# A nanobody interface with a bacterial helix-hairpin-helix protein

The target was a bacterial helix-hairpin-helix domain-containing protein, or possibly one domain of it: MLIVSLSGMGFAADGQVDLNAGTAKELQQLPGVGKGLAKRIVDYRTANGPFKTVEDLIKVKGIGKKTFAKIQDRLTVGSSPQAASSE

The starting binder was a nanobody (VHH) of 122 residues: QVQLQESGGGLVQAGGSLRLSCAVSGSIFGIIATGWYRQAPGKQREFVASIASSGTTLYRDSVKGRFTISRDNAKNTVYLQMNSLKPEDTAVYYCNAVKANRWSRRSSEDYWGQGTQVTVSS

Backbone model:
């Protein structure tokens, strides 16, 4: 089932999502981030420029301290695992 | 240490065009995005446009369709083509480079130029 494959991308691996390079689909891999919230994240960076720290995610409507606390260890604003794997 | 040098600002009548340039030098390995912000007197600095190392561009809504950001990798230079300028575009335009933090993926370092004045007369 699809849930089993998601646990294989888990917290302890290279499963970090770059807030600036991540697609809406990649952002949806984060717990508590669905299609709607992923779109808000993309819209936010499109309107306001790239995120400078992971904490800036809280500025996105619908992401509060509770959601951020759950996902913060999976976030990056630097080189993403996808960019590093290009080789 | 990243150095940014803006050029191309000036005075232009409404409806006119300007092209800003930002030459990027120094320790440029790890730059993930370069872009433009602007600040008018008495206002907060606001985002204008950026271009990521991937080539992905972002624009503030109020400049979409009028401004175009581009990059010449051979010259390490980013350009902002500004067309159909309005008096509301009057500001100091700052180049910004965002560099990956070598020690933490949770934050980035940013670097700023000294700014170039753009004045649009009505």
């Amino acid at each position: 089932m699809l849930i089993v494959s998601l646990s294989g991308m888990g917290f302890a691996a290279d499963g970090q999502v770059d807030l600036n390079a991540g697609t809406a689909k990649e952002l949806q891999q984060l717990p508590g981030v669905g299609k709607g919230l992923a779109k808000r994240i993309v819209d936010y960076r499109t309107a306001n420029g790239p995120f400078k720290t992971v904490e800036d995610l809280i500025k996105v409507k619908g992401i509060g301290k509770k959601t951020f606390a759950k996902i913060q260890d999976r976030l990056t604003v630097g080189s993403s695992p996808q960019a590093a794997s290009s080789e | 240490q990243v150095q940014l040098q803006e050029s191309g600002g000036g005075l232009v009548q409404a409806g006119g065009s300007l092209r800003l340039s930002c030459a990027v030098s120094g320790s440029i390995f790890g730059i993930i995005a370069t872009g433009w912000y602007r600040q008018a007197p008495g206002k907060q600095r606001e985002f204008v446009a950026s271009i990521a190392s991937s080539g992905t561009t972002l624009y503030r809504d109020s400049v979409k369709g009028r401004f175009t950001i581009s990059r010449d990798n051979a010259k390490n230079t980013v350009y902002l083509q500004m067309n159909s300028l309005k008096p509301e575009d009057t500001a100091v335009y700052y180049c910004n480079a965002v560099k990956a933090n070598r020690w933490s993926r949770r934050s980035s370092e940013d670097y700023w130029g000294q700014g170039t004045q753009v004045t649009v007369s009505s």

The site ran from a helical stretch of the target at Arg45 to Asn48, through a loop carrying Pro50, Lys52 and Thr53, into a helix at Val54 and Glu55. It also took in the target's Gln16, Asn20 and the segment from Gln72 to Ser80. The starting nanobody met the first helix with framework Phe47 and CDR2 Leu58, while CDR3 reached the target's Lys52 to Glu55 stretch and the surface around Thr76.

Residues are numbered sequentially along each chain, not by an antibody scheme. All the structures and binding effects described here were computed, and none was measured. Each candidate was made from the best design up to that point, called the reference, and compared with it.

## The rim of the site

The first candidate changed Ile32 to Thr in CDR1, and predicted binding was essentially unchanged. The isoleucine had only grazed the target's Val77 and Gly78, and the smaller, polar threonine brushed Ser80 instead. Elsewhere, binder Phe47 gained contact with target Thr46, and binder Ser50 with target Pro50. These adjustments brought no net benefit, so the starting design remained the reference.

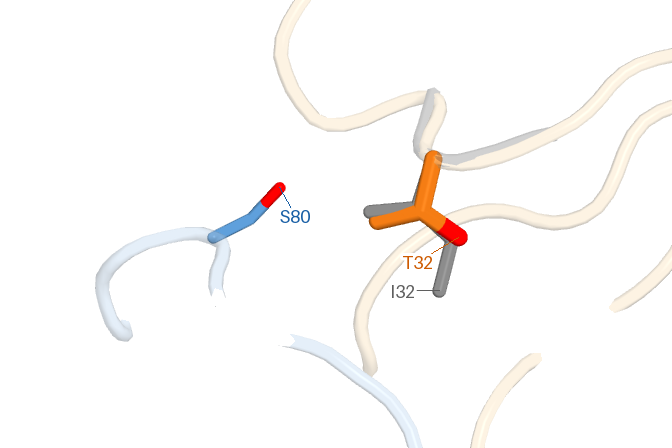
Ile32 to Thr is shown near target Ser80, with the old binder laid onto the new pose, the old side chain gray, the new one orange and the target blue. In every panel, a dashed line is a polar contact in that particular model; the discussion ignores those that don't recur across predictions.

Asn96 to Ile, at the base of CDR3, was predicted to destabilize the complex severely. The asparagine had made only a glancing contact with target Lys52, yet with isoleucine the nanobody could not be placed reliably. So slight a contact does not explain the loss. The polar side chain may have helped to set the shape of CDR3.

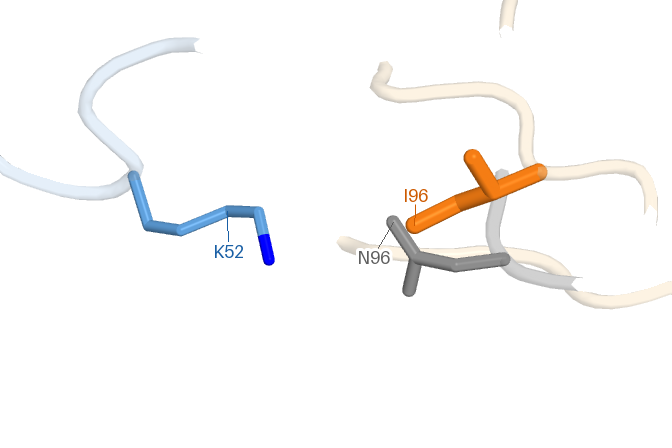
Asn96 to Ile is shown beside the target's Lys52.

In CDR2, Leu58 to Gln was predicted to be harmless but no improvement. Leucine had rested against target Thr46, whereas glutamine only skimmed that residue and the target's Asn20 and Arg45. Binder Phe47 picked up contact with Thr46, so the leucine's packing appeared either dispensable or easily replaced. The substitution was not kept.

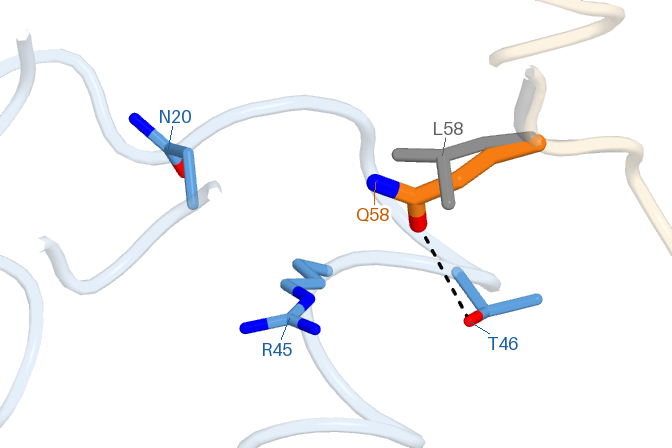
Leu58 to Gln is shown with target Asn20, Arg45 and Thr46, the old binder overlaid on the new pose.

## The CDR3 loop

The next candidate combined Val98 to Glu with Arg106 to Met, and the model found it far less likely to bind. Val98 had lain against target Lys52. Arg106 had paired its backbone with target Val54 and packed against it, formed salt bridges with Glu55 and Asp73, and hydrogen-bonded to Gln72. No dependable pose emerged for the variant. Removing a positive charge from an acidic patch could have hurt, as could burying a carboxylate where valine had been, but the effects could not be separated.

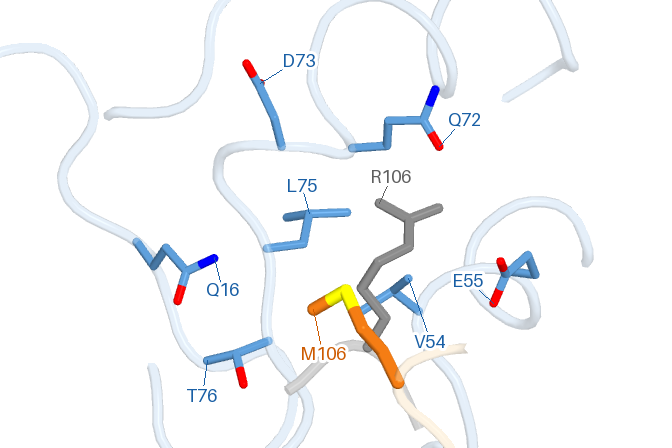
Arg106 to Met is shown among target residues including Val54, Glu55, Gln72 and Asp73.

Arg102 to Ser together with Arg106 to His gave a predicted loss. Binder Arg102 had held no steady contact with the target, which made position 106 the more obvious suspect, since histidine is shorter than arginine and mostly uncharged. However, the new pose was too uncertain to interpret, and an indirect role for Arg102 could not be excluded.

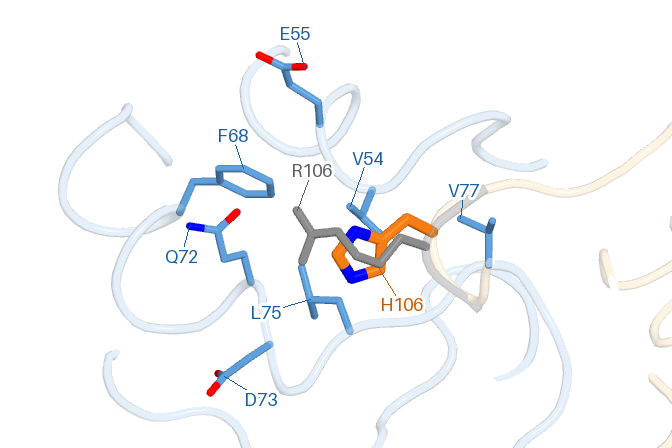
Arg106 to His is shown with the target's Val54, Glu55, Gln72, Asp73 and their neighbors.

On its own, Arg105 to Tyr was predicted to impair binding. The arginine had hydrogen-bonded to target Gln16 and lain along Thr76, while its backbone bonded to the target's Thr76 and Val77. With tyrosine, the model settled on no convincing arrangement. Tyrosine can make the same backbone bonds in principle, so its rigid ring may have fitted poorly where a long, flexible chain had been.

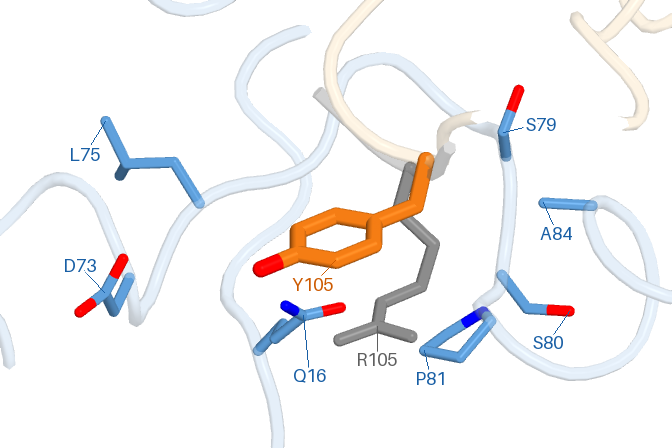
Arg105 to Tyr is shown near target residues including Gln16, Asp73, Leu75 and Ser80.

Pairing Asn96 to Gln with Arg105 to Glu was predicted to be harmful. The first substitution lengthened the amide that had grazed target Lys52, and the second reversed the charge beside target Gln16 and Thr76. There was no trustworthy pose from which to read new contacts. Both positions had already been sensitive to single substitutions, so either could have been responsible, and the starting design was still the reference.

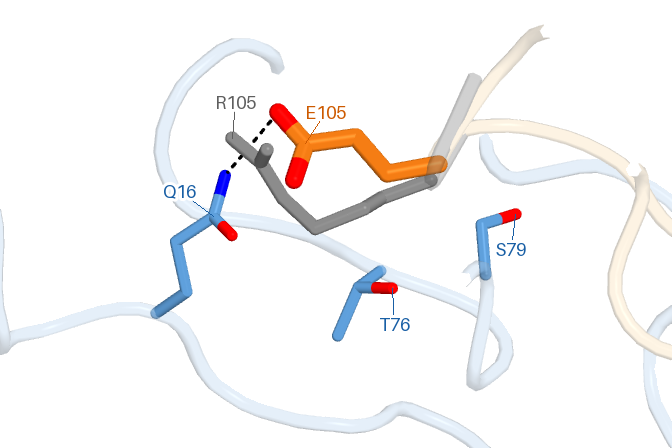
Arg105 to Glu is shown with target Gln16, Thr76 and Ser79.

## Around the target's Pro50 loop

Ala52 to Tyr in CDR2, made alongside Ser108 to Ala in CDR3, was predicted to stabilize the complex. Binder Ala52 had made no lasting contact, but the tyrosine reached target Pro50, and an aromatic ring is a good partner for proline's nonpolar face. Binder Ala108 kept the backbone pairing with target Lys52 while giving up the serine hydroxyl's bond to that residue's backbone. The new packing was a plausible source of the gain, although neither substitution was tested alone. Both were carried forward in the new reference.

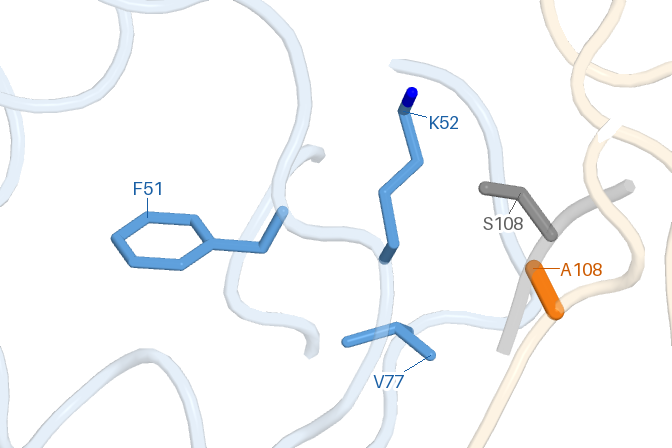
Ser108 to Ala is shown with the target's Phe51, Lys52 and Val77.

Changing Thr56 to Asn in CDR2 made no appreciable difference to predicted binding. Neither small polar side chain engaged the target steadily, and the reference kept its threonine.

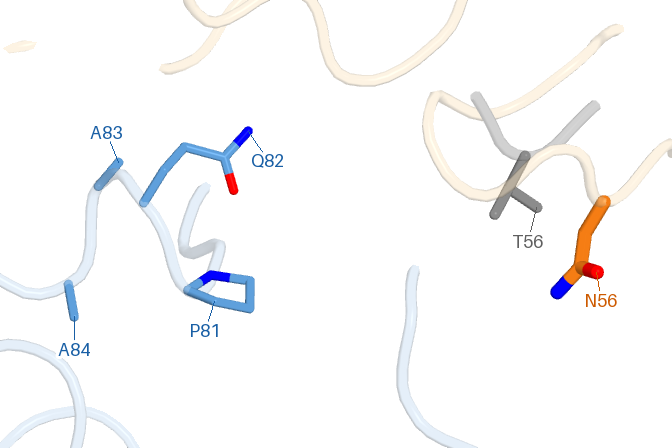
Thr56 to Asn is shown with target Pro81, Gln82, Ala83 and Ala84.

Val98 to Leu in CDR3 brought a predicted gain. Valine had leaned on target Lys52, and leucine kept that contact while extending to Pro50. Its extra carbon probably let it cover more of the nonpolar surface formed by the proline ring and the stem of the lysine. Binder Phe47 also met target Pro50, and binder Ala100 met target Ser80. This candidate became the reference.

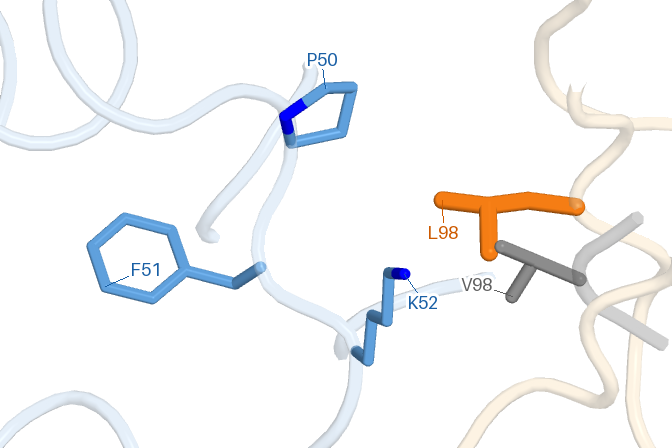
Val98 to Leu is shown beside target Pro50, Phe51 and Lys52.

## CDR2 and the target's Arg45 helix

Thr56 to Asp was neutral by the model and was not retained. Like the threonine, the aspartate found no regular partner on the target. This binder position seemed to lie far enough outside the interface to accept a negative charge.

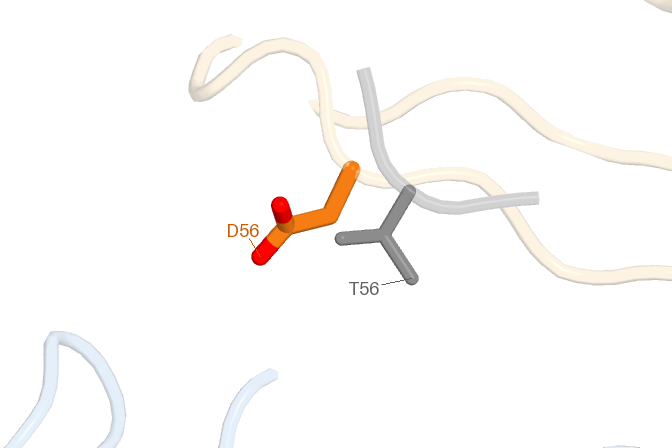
Thr56 to Asp is shown with no target residue close enough to be drawn.

With Leu58 to Gly, the nanobody became more likely to bind, by the model. In the reference, leucine had sat against target Arg45, Thr46 and Gly49, whereas glycine scarcely reached Thr46. Around it, however, binder Tyr59 formed a backbone-to-backbone hydrogen bond with target Thr46, and binder Tyr52 moved its hydrogen bond from the backbone of target Asn20 to that of Arg45. Binder Ile32 settled against target Asn20, while binder Phe47 and Ser50 lost contact with target Pro50.

Removing the side chain probably gave CDR2 the room or flexibility to bond directly to the helix backbone. That would fit the neutral result with glutamine, which loosened the packing but kept the bulk. Gly58 joined the reference.

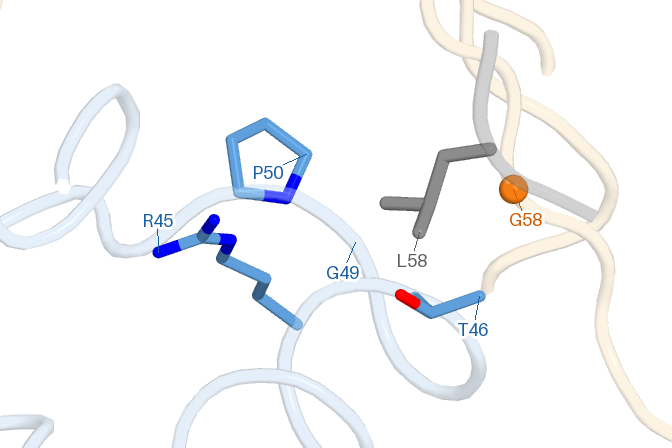
Leu58 to Gly is shown with target Arg45, Thr46, Gly49 and Pro50.

## CDR3 beside the target's Val54

Arg106 to Lys left predicted binding about level, and arginine stayed. Lysine preserved the backbone pairing and packing with target Val54. It lost the salt bridge to target Glu55 and the bond to the Gln72 side chain, bonding instead to the backbones of target Gln72 and Leu75.

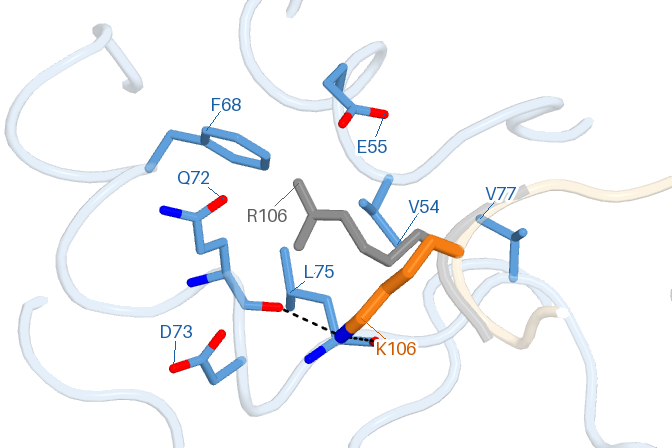
Arg106 to Lys is shown among target residues including Val54, Glu55, Gln72 and Leu75.

Arg106 to Tyr was also predicted to be harmless, without displacing the reference. The pose shifted and the polar contacts with target Glu55 and Gln72 disappeared, but the backbone bond and packing with Val54 survived. A positive charge therefore appeared unnecessary here, at least in this reference. The earlier methionine and histidine candidates had each carried a second substitution and lacked the later gains, so their losses did not establish a need for arginine.

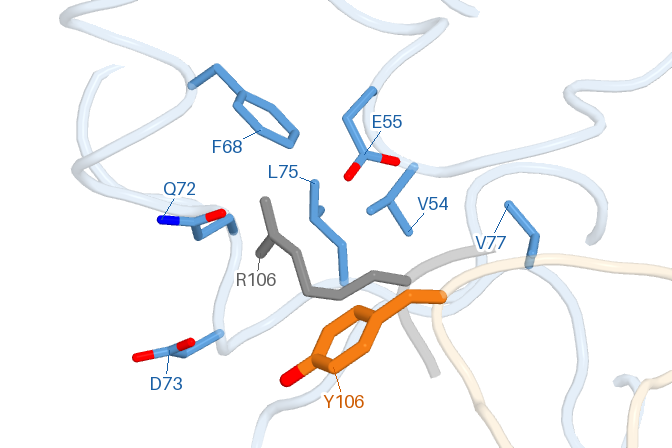
Arg106 to Tyr is shown with the target's Val54, Glu55, Phe68, Gln72 and nearby residues.

## CDR1 and the contact at target Thr53

Gly30 to Ala in CDR1 produced neither a predicted gain nor a loss. The position had no consistent contact with the target before or after the methyl group was added, and the reference was unchanged.

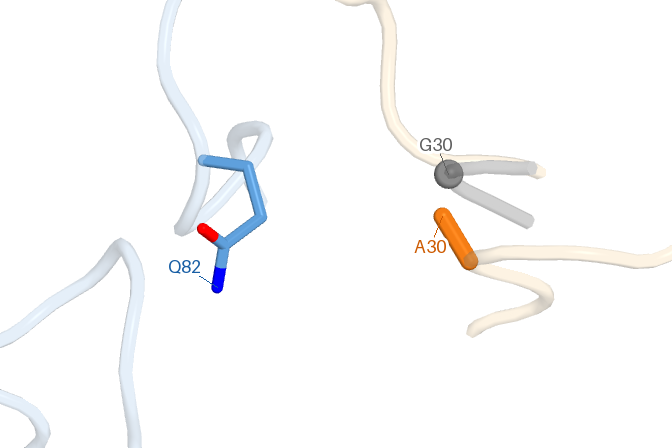
Gly30 to Ala is shown with target Gln82.

Ala33 to Trp in CDR1, combined with Ser107 to Asn in CDR3, was predicted to impair binding. Each new residue kept its predecessor's partner, target Pro50 for position 33 and target Thr53 for position 107. Nearby, binder Tyr52 lost its packing with target Pro50 and its bond to the Arg45 backbone, coming to rest on target Asn20, which binder Ile32 no longer contacted. The bulky tryptophan may have crowded the tyrosine off the proline, although a contribution from the asparagine could not be ruled out. Neither substitution was kept.

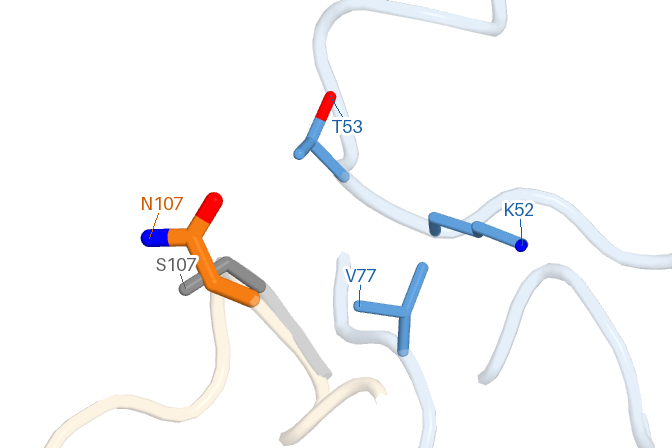
Ser107 to Asn is shown with target Lys52, Thr53 and Val77.

## The whole interface

The best design carried Ala52 to Tyr, Leu58 to Gly, Val98 to Leu and Ser108 to Ala. Its interface was modelled with confidence, and it was predicted to be far more likely to bind than the starting nanobody.

Its sequence was: QVQLQESGGGLVQAGGSLRLSCAVSGSIFGIIATGWYRQAPGKQREFVASIYSSGTTGYRDSVKGRFTISRDNAKNTVYLQMNSLKPEDTAVYYCNALKANRWSRRSAEDYWGQGTQVTVSS

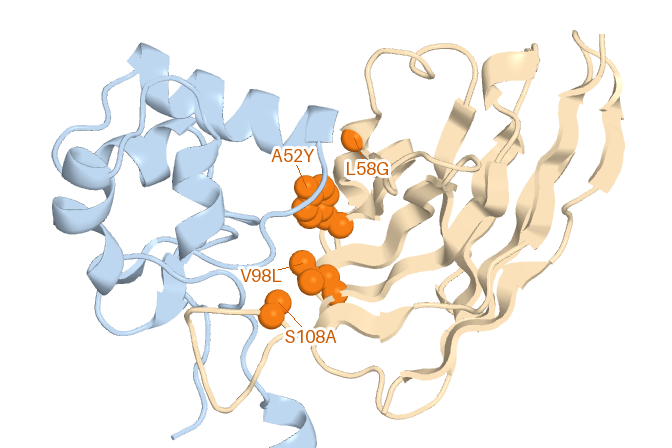
The whole final complex is shown with the target pale blue, the binder pale orange and the side chains that differ from the start as orange spheres.

The predictions favored a binder that surrounded the target's Pro50 with nonpolar surface, using leucine at 98, a small alanine at 33 and tyrosine at 52, though the last two were varied only in pairs with other positions. Along the neighboring helix, they favored glycine at binder position 58, with Tyr52 and Tyr59 bonding to the target backbone and Phe47 covering target Ala47 to Gly49.

In CDR3, the favored design used backbone hydrogen bonds from positions 105, 106 and 108 to target Val77, Val54 and Lys52, respectively. Binder Asp110, which was never varied, added a salt bridge to that lysine. Arginine was preferred at 105 and alanine sufficed at 108, while 106 accepted arginine, lysine or tyrosine, each keeping its hold on target Val54. The substitutions tried at binder positions 30, 32 and 56 mattered little.

The predictions argued most directly against isoleucine in place of Asn96 and tyrosine in place of Arg105. More tentatively, because the evidence came from paired substitutions, they disfavored acidic side chains at binder positions 98 and 105 and a bulky ring at 33.